The target is a bacterial J domain-containing protein.

Target sequence: MTSSRDYYGILGLKESASFEDIKKRFRQLALKYHPDRNPGDPISEEMFKLVAEAYHVLSDQERRRLYDHKGHEGLKERGYRGFKRTADVLRTFSSEFFDFLGIAGTGSQRHPSRGADLCF

Starting nanobody, numbered sequentially along its chain: QVQLVESGGGLVQAGGSLRLSCAASGFTFGIVIMHWYRQAPGKEREWVAAIFLINGRTHYADSVKGRFTISRDNAKNTVYLQMNSLKPEDTAVYYCNVIEITEDGLEEDYWGQGTQVTVSS

This is the structural model for those sequences.
Amino acid sequence: MTSSRDYYGILGLKESASFEDIKKRFRQLALKYHPDRNPGDPISEEMFKLVAEAYHVLSDQERRRLYDHKGHEGLKERGYRGFKRTADVLRTFSSEFFDFLGIAGTGSQRHPSRGADLCF
Amino acid sequence: QVQLVESGGGLVQAGGSLRLSCAASGFTFGIVIMHWYRQAPGKEREWVAAIFLINGRTHYADSVKGRFTISRDNAKNTVYLQMNSLKPEDTAVYYCNVIEITEDGLEEDYWGQGTQVTVSS
Repeated sequence: MTSSRDYYGILGLKESASFEDIKKRFRQLALKYHPDRNPGDPISEEMFKLVAEAYHVLSDQERRRLYDHKGHEGLKERGYRGFKRTADVLRTFSSEFFDFLGIAGTGSQRHPSRGADLCF
Repeated sequence: QVQLVESGGGLVQAGGSLRLSCAASGFTFGIVIMHWYRQAPGKEREWVAAIFLINGRTHYADSVKGRFTISRDNAKNTVYLQMNSLKPEDTAVYYCNVIEITEDGLEEDYWGQGTQVTVSS
């Protein structure tokens, strides 16, 4: 029995992707399909929700393991549901979007004086 | 390499039906969205319908709502466009378009060669 790679495909990632890869791709695609950039576009709205669903599953160790092992059926058995509305995405990831907007607008080129802490 | 095979076009009387298909293969990360577009002689290409492959959700241009149905075969990466109650204004070359998210996180789209649909009065 073969399970789908749909969430990795939505993010354009291989199944071996690190959590950092998943987070970076989420930032890129979620900003691209953000409702503020795509007002009134149902295709972009659907992509925004699907990108967020993929991230919500793949960024959590337990949900990712369940998805990798049992696919969408495993998630359904545990009661997992995706996002119905873009507002639900924005609420769930509000801290991430706040950071993305700050980084995109002002902070991407600057480091605090403790530079070594940001080199990770 | 991504390859698209379209079929099902032809000549039909007004009020009739046709079923188009588009089979996609050769993608690396998986096809995200499949679209149908059409282009009539002397006109710009226009969007007709879309389906998201992960969840099967569909969207339609207003000009075809209620007459056309886009659907998929989950096992084959194949999408169909069932066209009912055809009108002469539906006469066009119909193109399949597929979207893949690439390794760089960018959308890449691929186009089929098109299939002719002609609706006579």

All structures and binding outcomes here are computed predictions, not measurements.

Q: The binder's Val32, in CDR1, rests on target Ile10 and Met47, and its Ile101, in CDR3, on target Ile10 and Gly12. What do V32E and I101N do together?

A: Predicted binding is far weaker, and no reliable pose emerges. Putting polar groups against a greasy patch is probably costly, though either mutation could be responsible. The starting design remains the reference, the best so far, on which each new design is built.

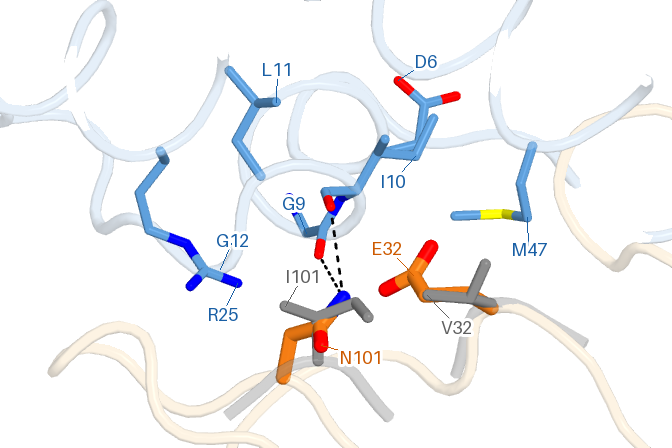
V32E and I101N near target Ile10, Gly12 and Met47, with old side chains in gray, new ones in orange and target residues in blue. Only one of the repeated predictions is pictured each time, with dashes for its possible hydrogen bonds; some don't hold up in repeat predictions, and the text doesn't count them.

Q: Asn55, in the binder's CDR2, hydrogen-bonds to target Glu46. How does N55T fare?

A: It is expected to hurt badly. The binder cannot be placed with confidence, perhaps because threonine's hydroxyl lacks the reach of asparagine's amide.

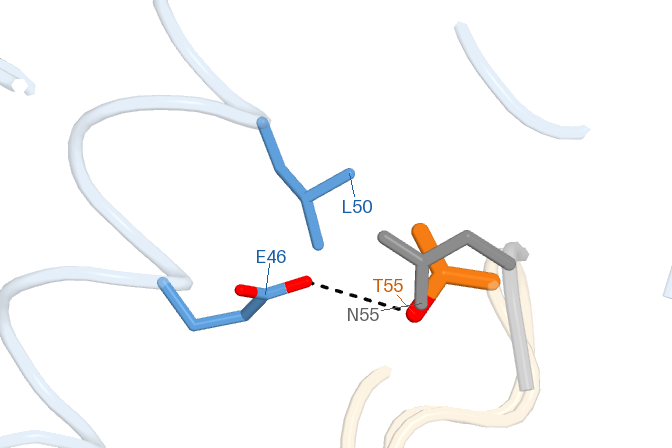
N55T beside target Glu46 and Leu50.

Q: The backbone of CDR3's Gly105 hydrogen-bonds to target Gln28. What happens with G105F?

A: This design is predicted to bind worse. The new ring lies against target Arg25 and Gln28, but the backbone bonds from binder positions 104 and 105 to Gln28 disappear. Binder Arg57 and His59 also lose their packing with target Glu46 and Pro42, respectively. Glycine may permit a loop shape that a bulky residue disturbs.

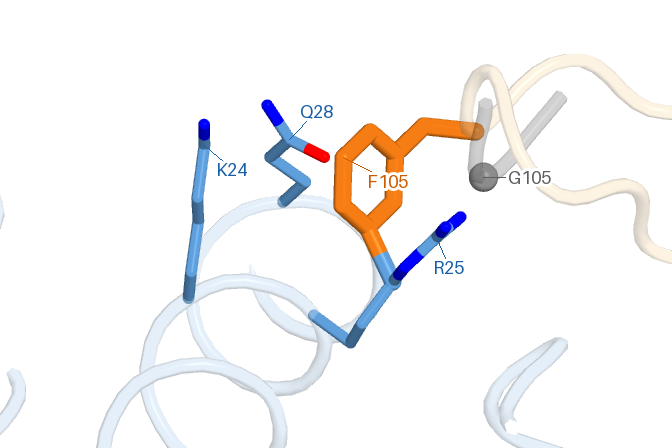
G105F with target Lys24, Arg25 and Gln28.

Q: CDR2's Phe52 sits among target Ile43, Glu46, Met47 and Leu50. What does adding a hydroxyl with F52Y do?

A: Predicted binding falls sharply, leaving no trustworthy pose. This largely hydrophobic site may have no room for the extra oxygen.

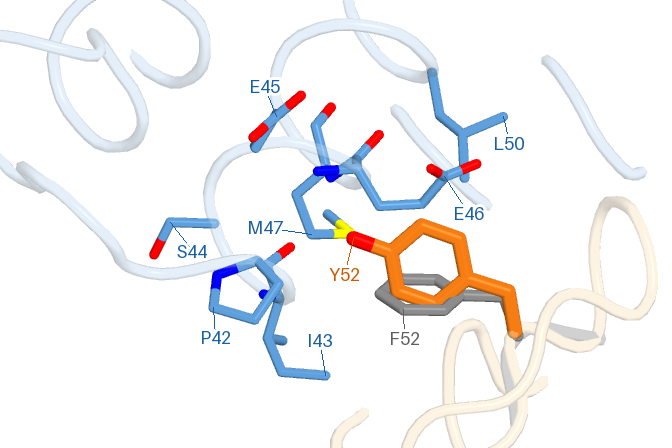
F52Y, laid onto the reference's pose, among target Ile43, Glu46, Met47 and Leu50.

Q: What if N55V replaces the binder asparagine that hydrogen-bonds to target Glu46?

A: The design is predicted to bind far worse, with no convincing complex. Valine cannot make that side-chain bond. Like threonine, it also branches close to the backbone, which may not suit this loop.

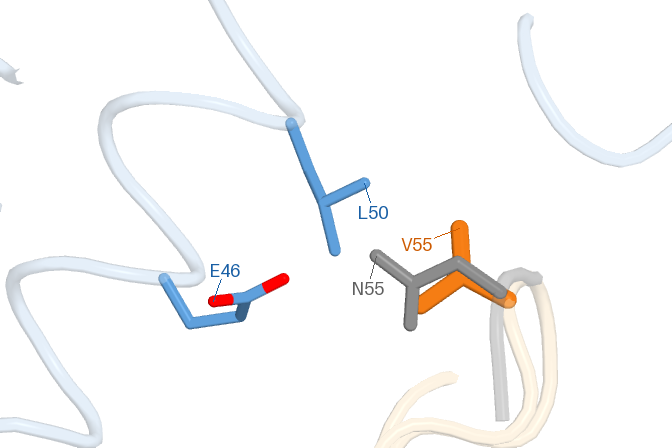
N55V next to target Glu46 and Leu50.

Q: Binder Arg57 lies against target Glu46 and forms a salt bridge with it, while binder Phe52 touches the same glutamate and its hydrophobic neighbours. How do F52M and R57K perform?

A: The pair is expected to hurt greatly, and the pose is uncertain. Hydrophobicity and charge are both preserved, so side-chain shape probably matters at one or both positions.

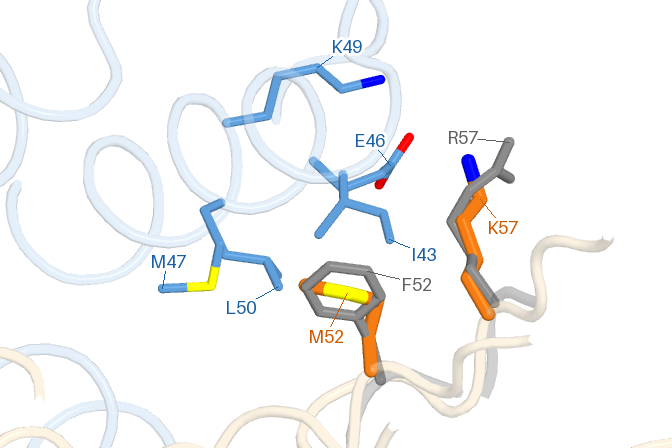
F52M and R57K with target Ile43, Glu46, Met47, Lys49 and Leu50.

Q: I101V trims one carbon from the CDR3 residue touching target Ile10 and Gly12. What follows?

A: Predicted binding is much weaker. The valine meets target Leu11 and Gly12, and binder Asp104 and Gly105 lose their backbone bonds to target Gln28. Binder Trp47 gains a contact with target Ile43, and binder Glu103 a salt bridge with target Lys14. The loop seems to settle differently, at a cost these gains do not repay.

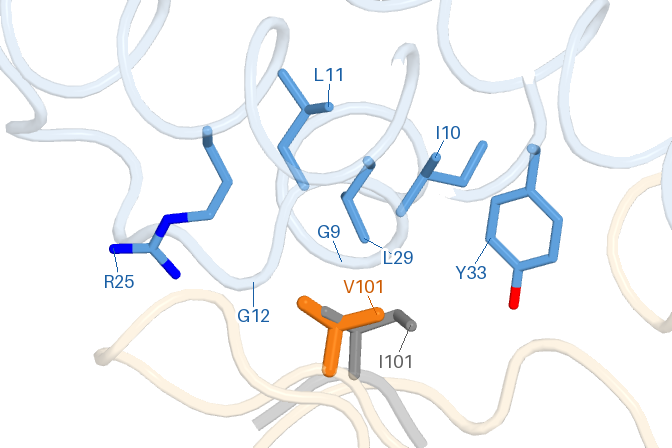
I101V near target Ile10, Leu11 and Gly12.

Q: CDR1's Phe29 leans on target Gly12 and Leu13, and CDR3's Asp104 bonds through its backbone to target Gln28. What about F29L with D104W?

A: The combination is predicted to bind worse. The leucine reaches only target Gly12, the tryptophan just grazes target Arg25, and binder positions 104 and 105 both lose their bonds to Gln28. The added bulk seems to buy little, though the two effects cannot be separated.

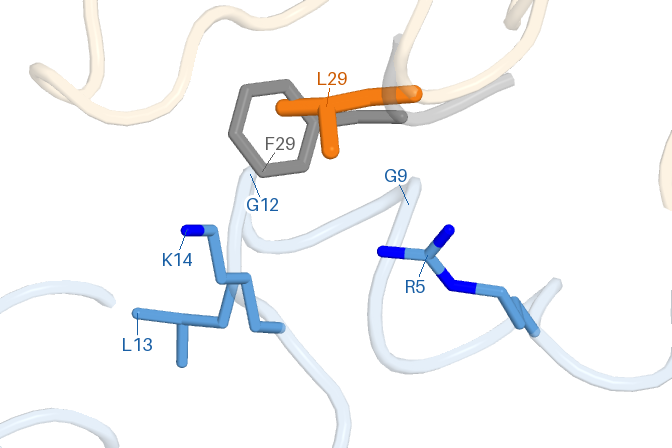
F29L beside target Gly12 and Leu13.

Q: CDR2's Ile54 nestles among target Asp6, Tyr7, Ile10, Leu50 and His72. What is the effect of I54D?

A: It is expected to hurt severely, and no dependable pose is found. Aspartate would likely bury a negative charge among nonpolar groups, close to the target's own acidic Asp6.

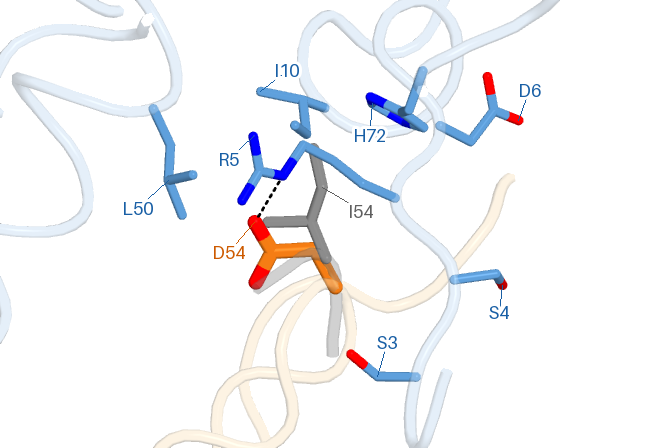
I54D among target Asp6, Ile10, Leu50 and His72.

Q: CDR1's Ile33 touches target Met47, part of the patch that binder Phe52 covers. How does I33L with F52M turn out?

A: Predicted binding is far weaker, with no clear placement of the binder. Both designs containing F52M fare poorly, which suggests the ring matters, but neither tests that mutation alone.

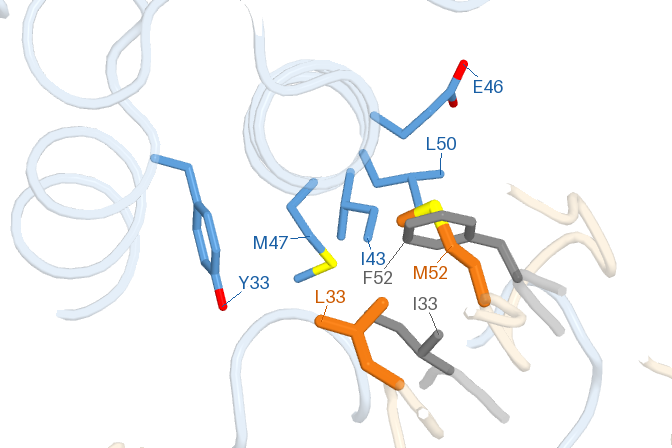
I33L and F52M near target Ile43, Met47 and Leu50.

Q: Binder Val32 contacts target Ile10 and Met47, and the backbone of CDR3's Thr102 hydrogen-bonds to target Arg25. What do V32I and T102G bring?

A: This design is predicted to bind far better and becomes the reference. The isoleucine keeps the same partners, while the glycine loses the bond and only brushes target Gly12 and Arg25, so the contacts do not explain the gain. Snugger packing at position 32 and a more relaxed CDR3 are both possible.

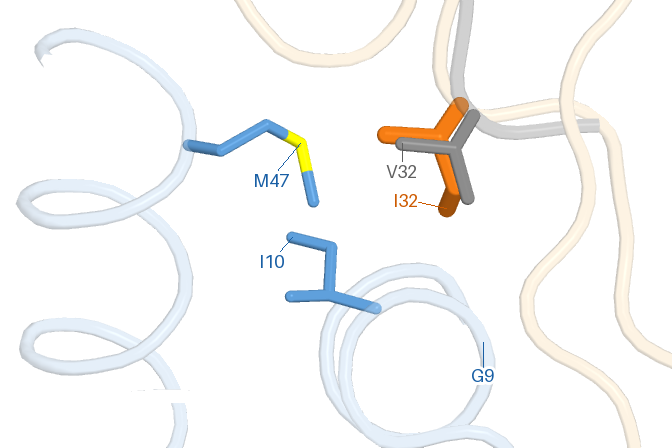
V32I with target Gly9, Ile10 and Met47.

Q: In this reference, binder Ile101 rests on target Gly12. What does I101V do here?

A: Once again, predicted binding is much weaker, so isoleucine stays. The valine adds target Leu11, binder Trp47 reaches target Ile43, and binder Glu107 forms a salt bridge with target Lys32. As before, the new contacts may reflect a shifted, poorer fit.

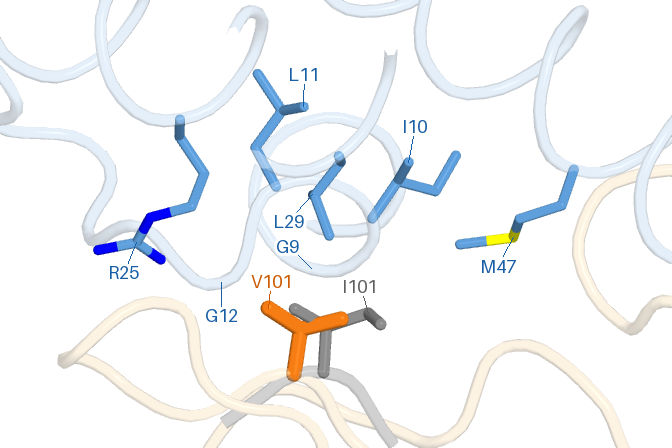
I101V with target Leu11, Gly12 and Leu29.

Q: Binder Phe29 lies on target Gly12 and Leu13, while CDR3's Glu103 makes a backbone hydrogen bond to target Arg25. What comes of F29S and E103Y?

A: They are expected to help, and both join the reference. The tyrosine keeps the backbone bond and covers target Gly12, Leu13 and Lys14, while the serine gains a backbone bond to target Arg5. Binder Ile32 picks up target Gly9, and binder Leu53 leaves target Met1. A ring from CDR3 appears to take over the surface that CDR1 vacates, though neither mutation can be credited alone.

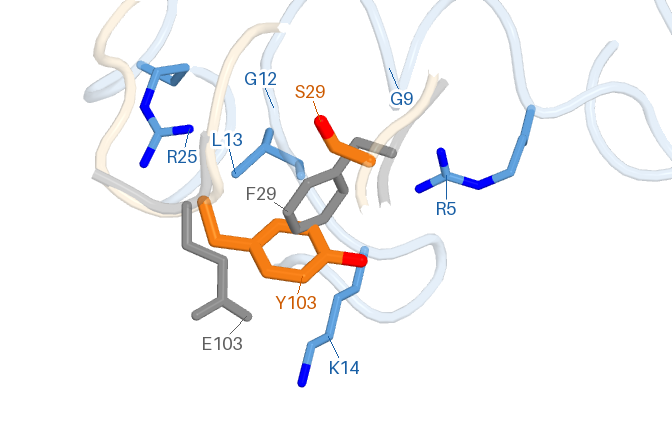
F29S and E103Y near target Arg5, Gly12, Leu13, Lys14 and Arg25.

Q: CDR3's Ile99 has no consistent contact with the target. How does I99F compare?

A: Predicted binding is stronger, and the mutation is carried forward. The longer side chain reaches target Met47, plausibly helping because aromatic rings pack well against methionine. Binder Glu107 also gains a salt bridge with target Lys32. In exchange, binder Ile32, Tyr103 and Asp104 let go of target Met47, Gly12 and Gln28, respectively.

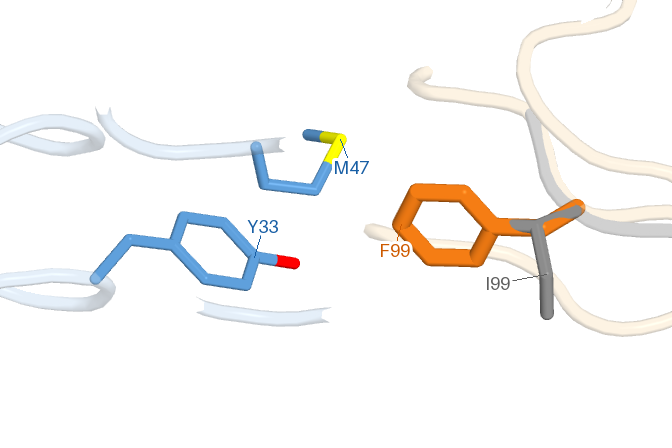
I99F beside target Tyr33 and Met47.

Q: Binder Ile101 now touches target Gly12 and Leu29, and binder Tyr103 lies on target Leu13 and Lys14 while bonding to Arg25. What happens with I101L and Y103L?

A: The design is predicted to bind far worse. The leucines keep those packing partners, and position 101 adds target Leu11, but the Arg25 bond is gone. Binder Ser29, Ile32 and Phe99 also lose target Arg5, Gly9 and Met47, respectively. The Leu11 contact echoes I101V, hinting that isoleucine's shape seats the loop, although losing the tyrosine may matter too.

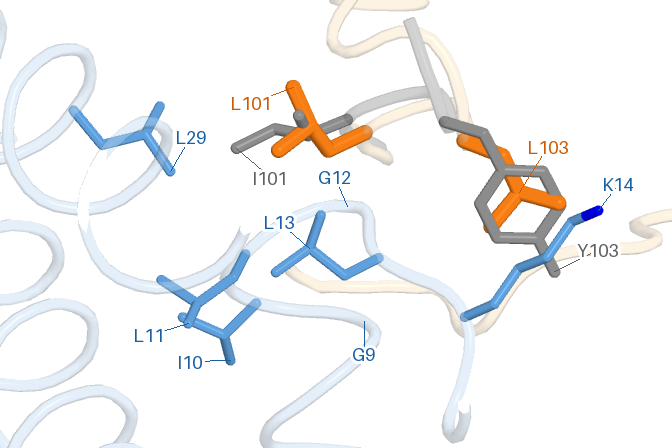
I101L and Y103L near target Leu11, Gly12, Leu13, Lys14 and Leu29.

Q: Binder Phe52 still sits among target Ile43, Glu46, Met47 and Leu50. What does F52N do?

A: It is expected to hurt greatly, and the binder has no well-defined pose. A small polar amide probably cannot fill the space of a nonpolar ring.

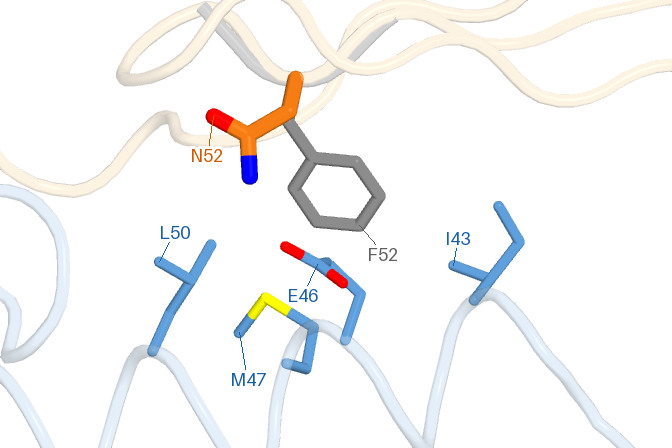
F52N, laid onto the reference's pose, with target Ile43, Glu46, Met47 and Leu50.

The best design overall carries F29S, V32I, I99F, T102G and E103Y. Its modelled interface is confident, and it is predicted to bind far better than the starting nanobody.

Final sequence: QVQLVESGGGLVQAGGSLRLSCAASGFTSGIIIMHWYRQAPGKEREWVAAIFLINGRTHYADSVKGRFTISRDNAKNTVYLQMNSLKPEDTAVYYCNVFEIGYDGLEEDYWGQGTQVTVSS

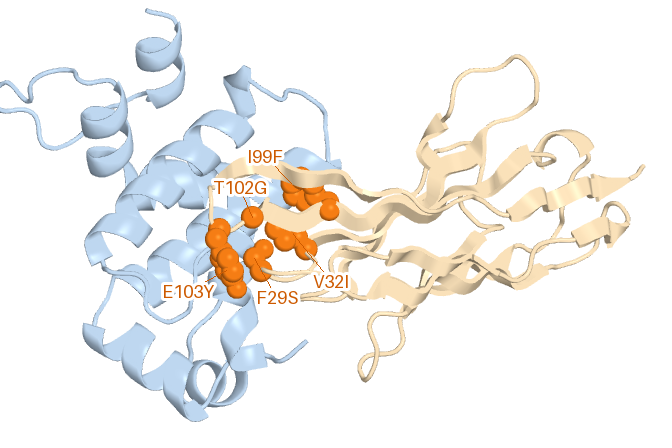
The final complex, with the target in pale blue, the binder in pale orange and the mutated side chains as orange spheres.

The predictions favor a binder that fits closely against the target's Ile43, Met47 and Leu50. In CDR2, that means Phe52 on this patch and hydrophobic Ile54 beside it, with Asn55 and Arg57 supplying a hydrogen bond and a salt bridge to target Glu46. Binder Ile33 and aromatic Phe99 cover target Met47, and nonpolar Ile32 meets target Gly9 and Ile10.

In CDR3, they favor isoleucine at 101 and glycine at 105, whose backbone bonds to target Gln28, while binder Glu107 engages target Lys32 and Tyr33. The binder's flexible Gly102 is supported only as a pair with Ile32, and its aromatic Tyr103 only as a pair with the small Ser29.

The predictions argue against charged or polar side chains on the hydrophobic patches, short branched residues at binder position 55 and bulk at 105. They also disfavor even close substitutes at 52 and 101, where one added hydroxyl or one missing carbon is expected to weaken binding greatly.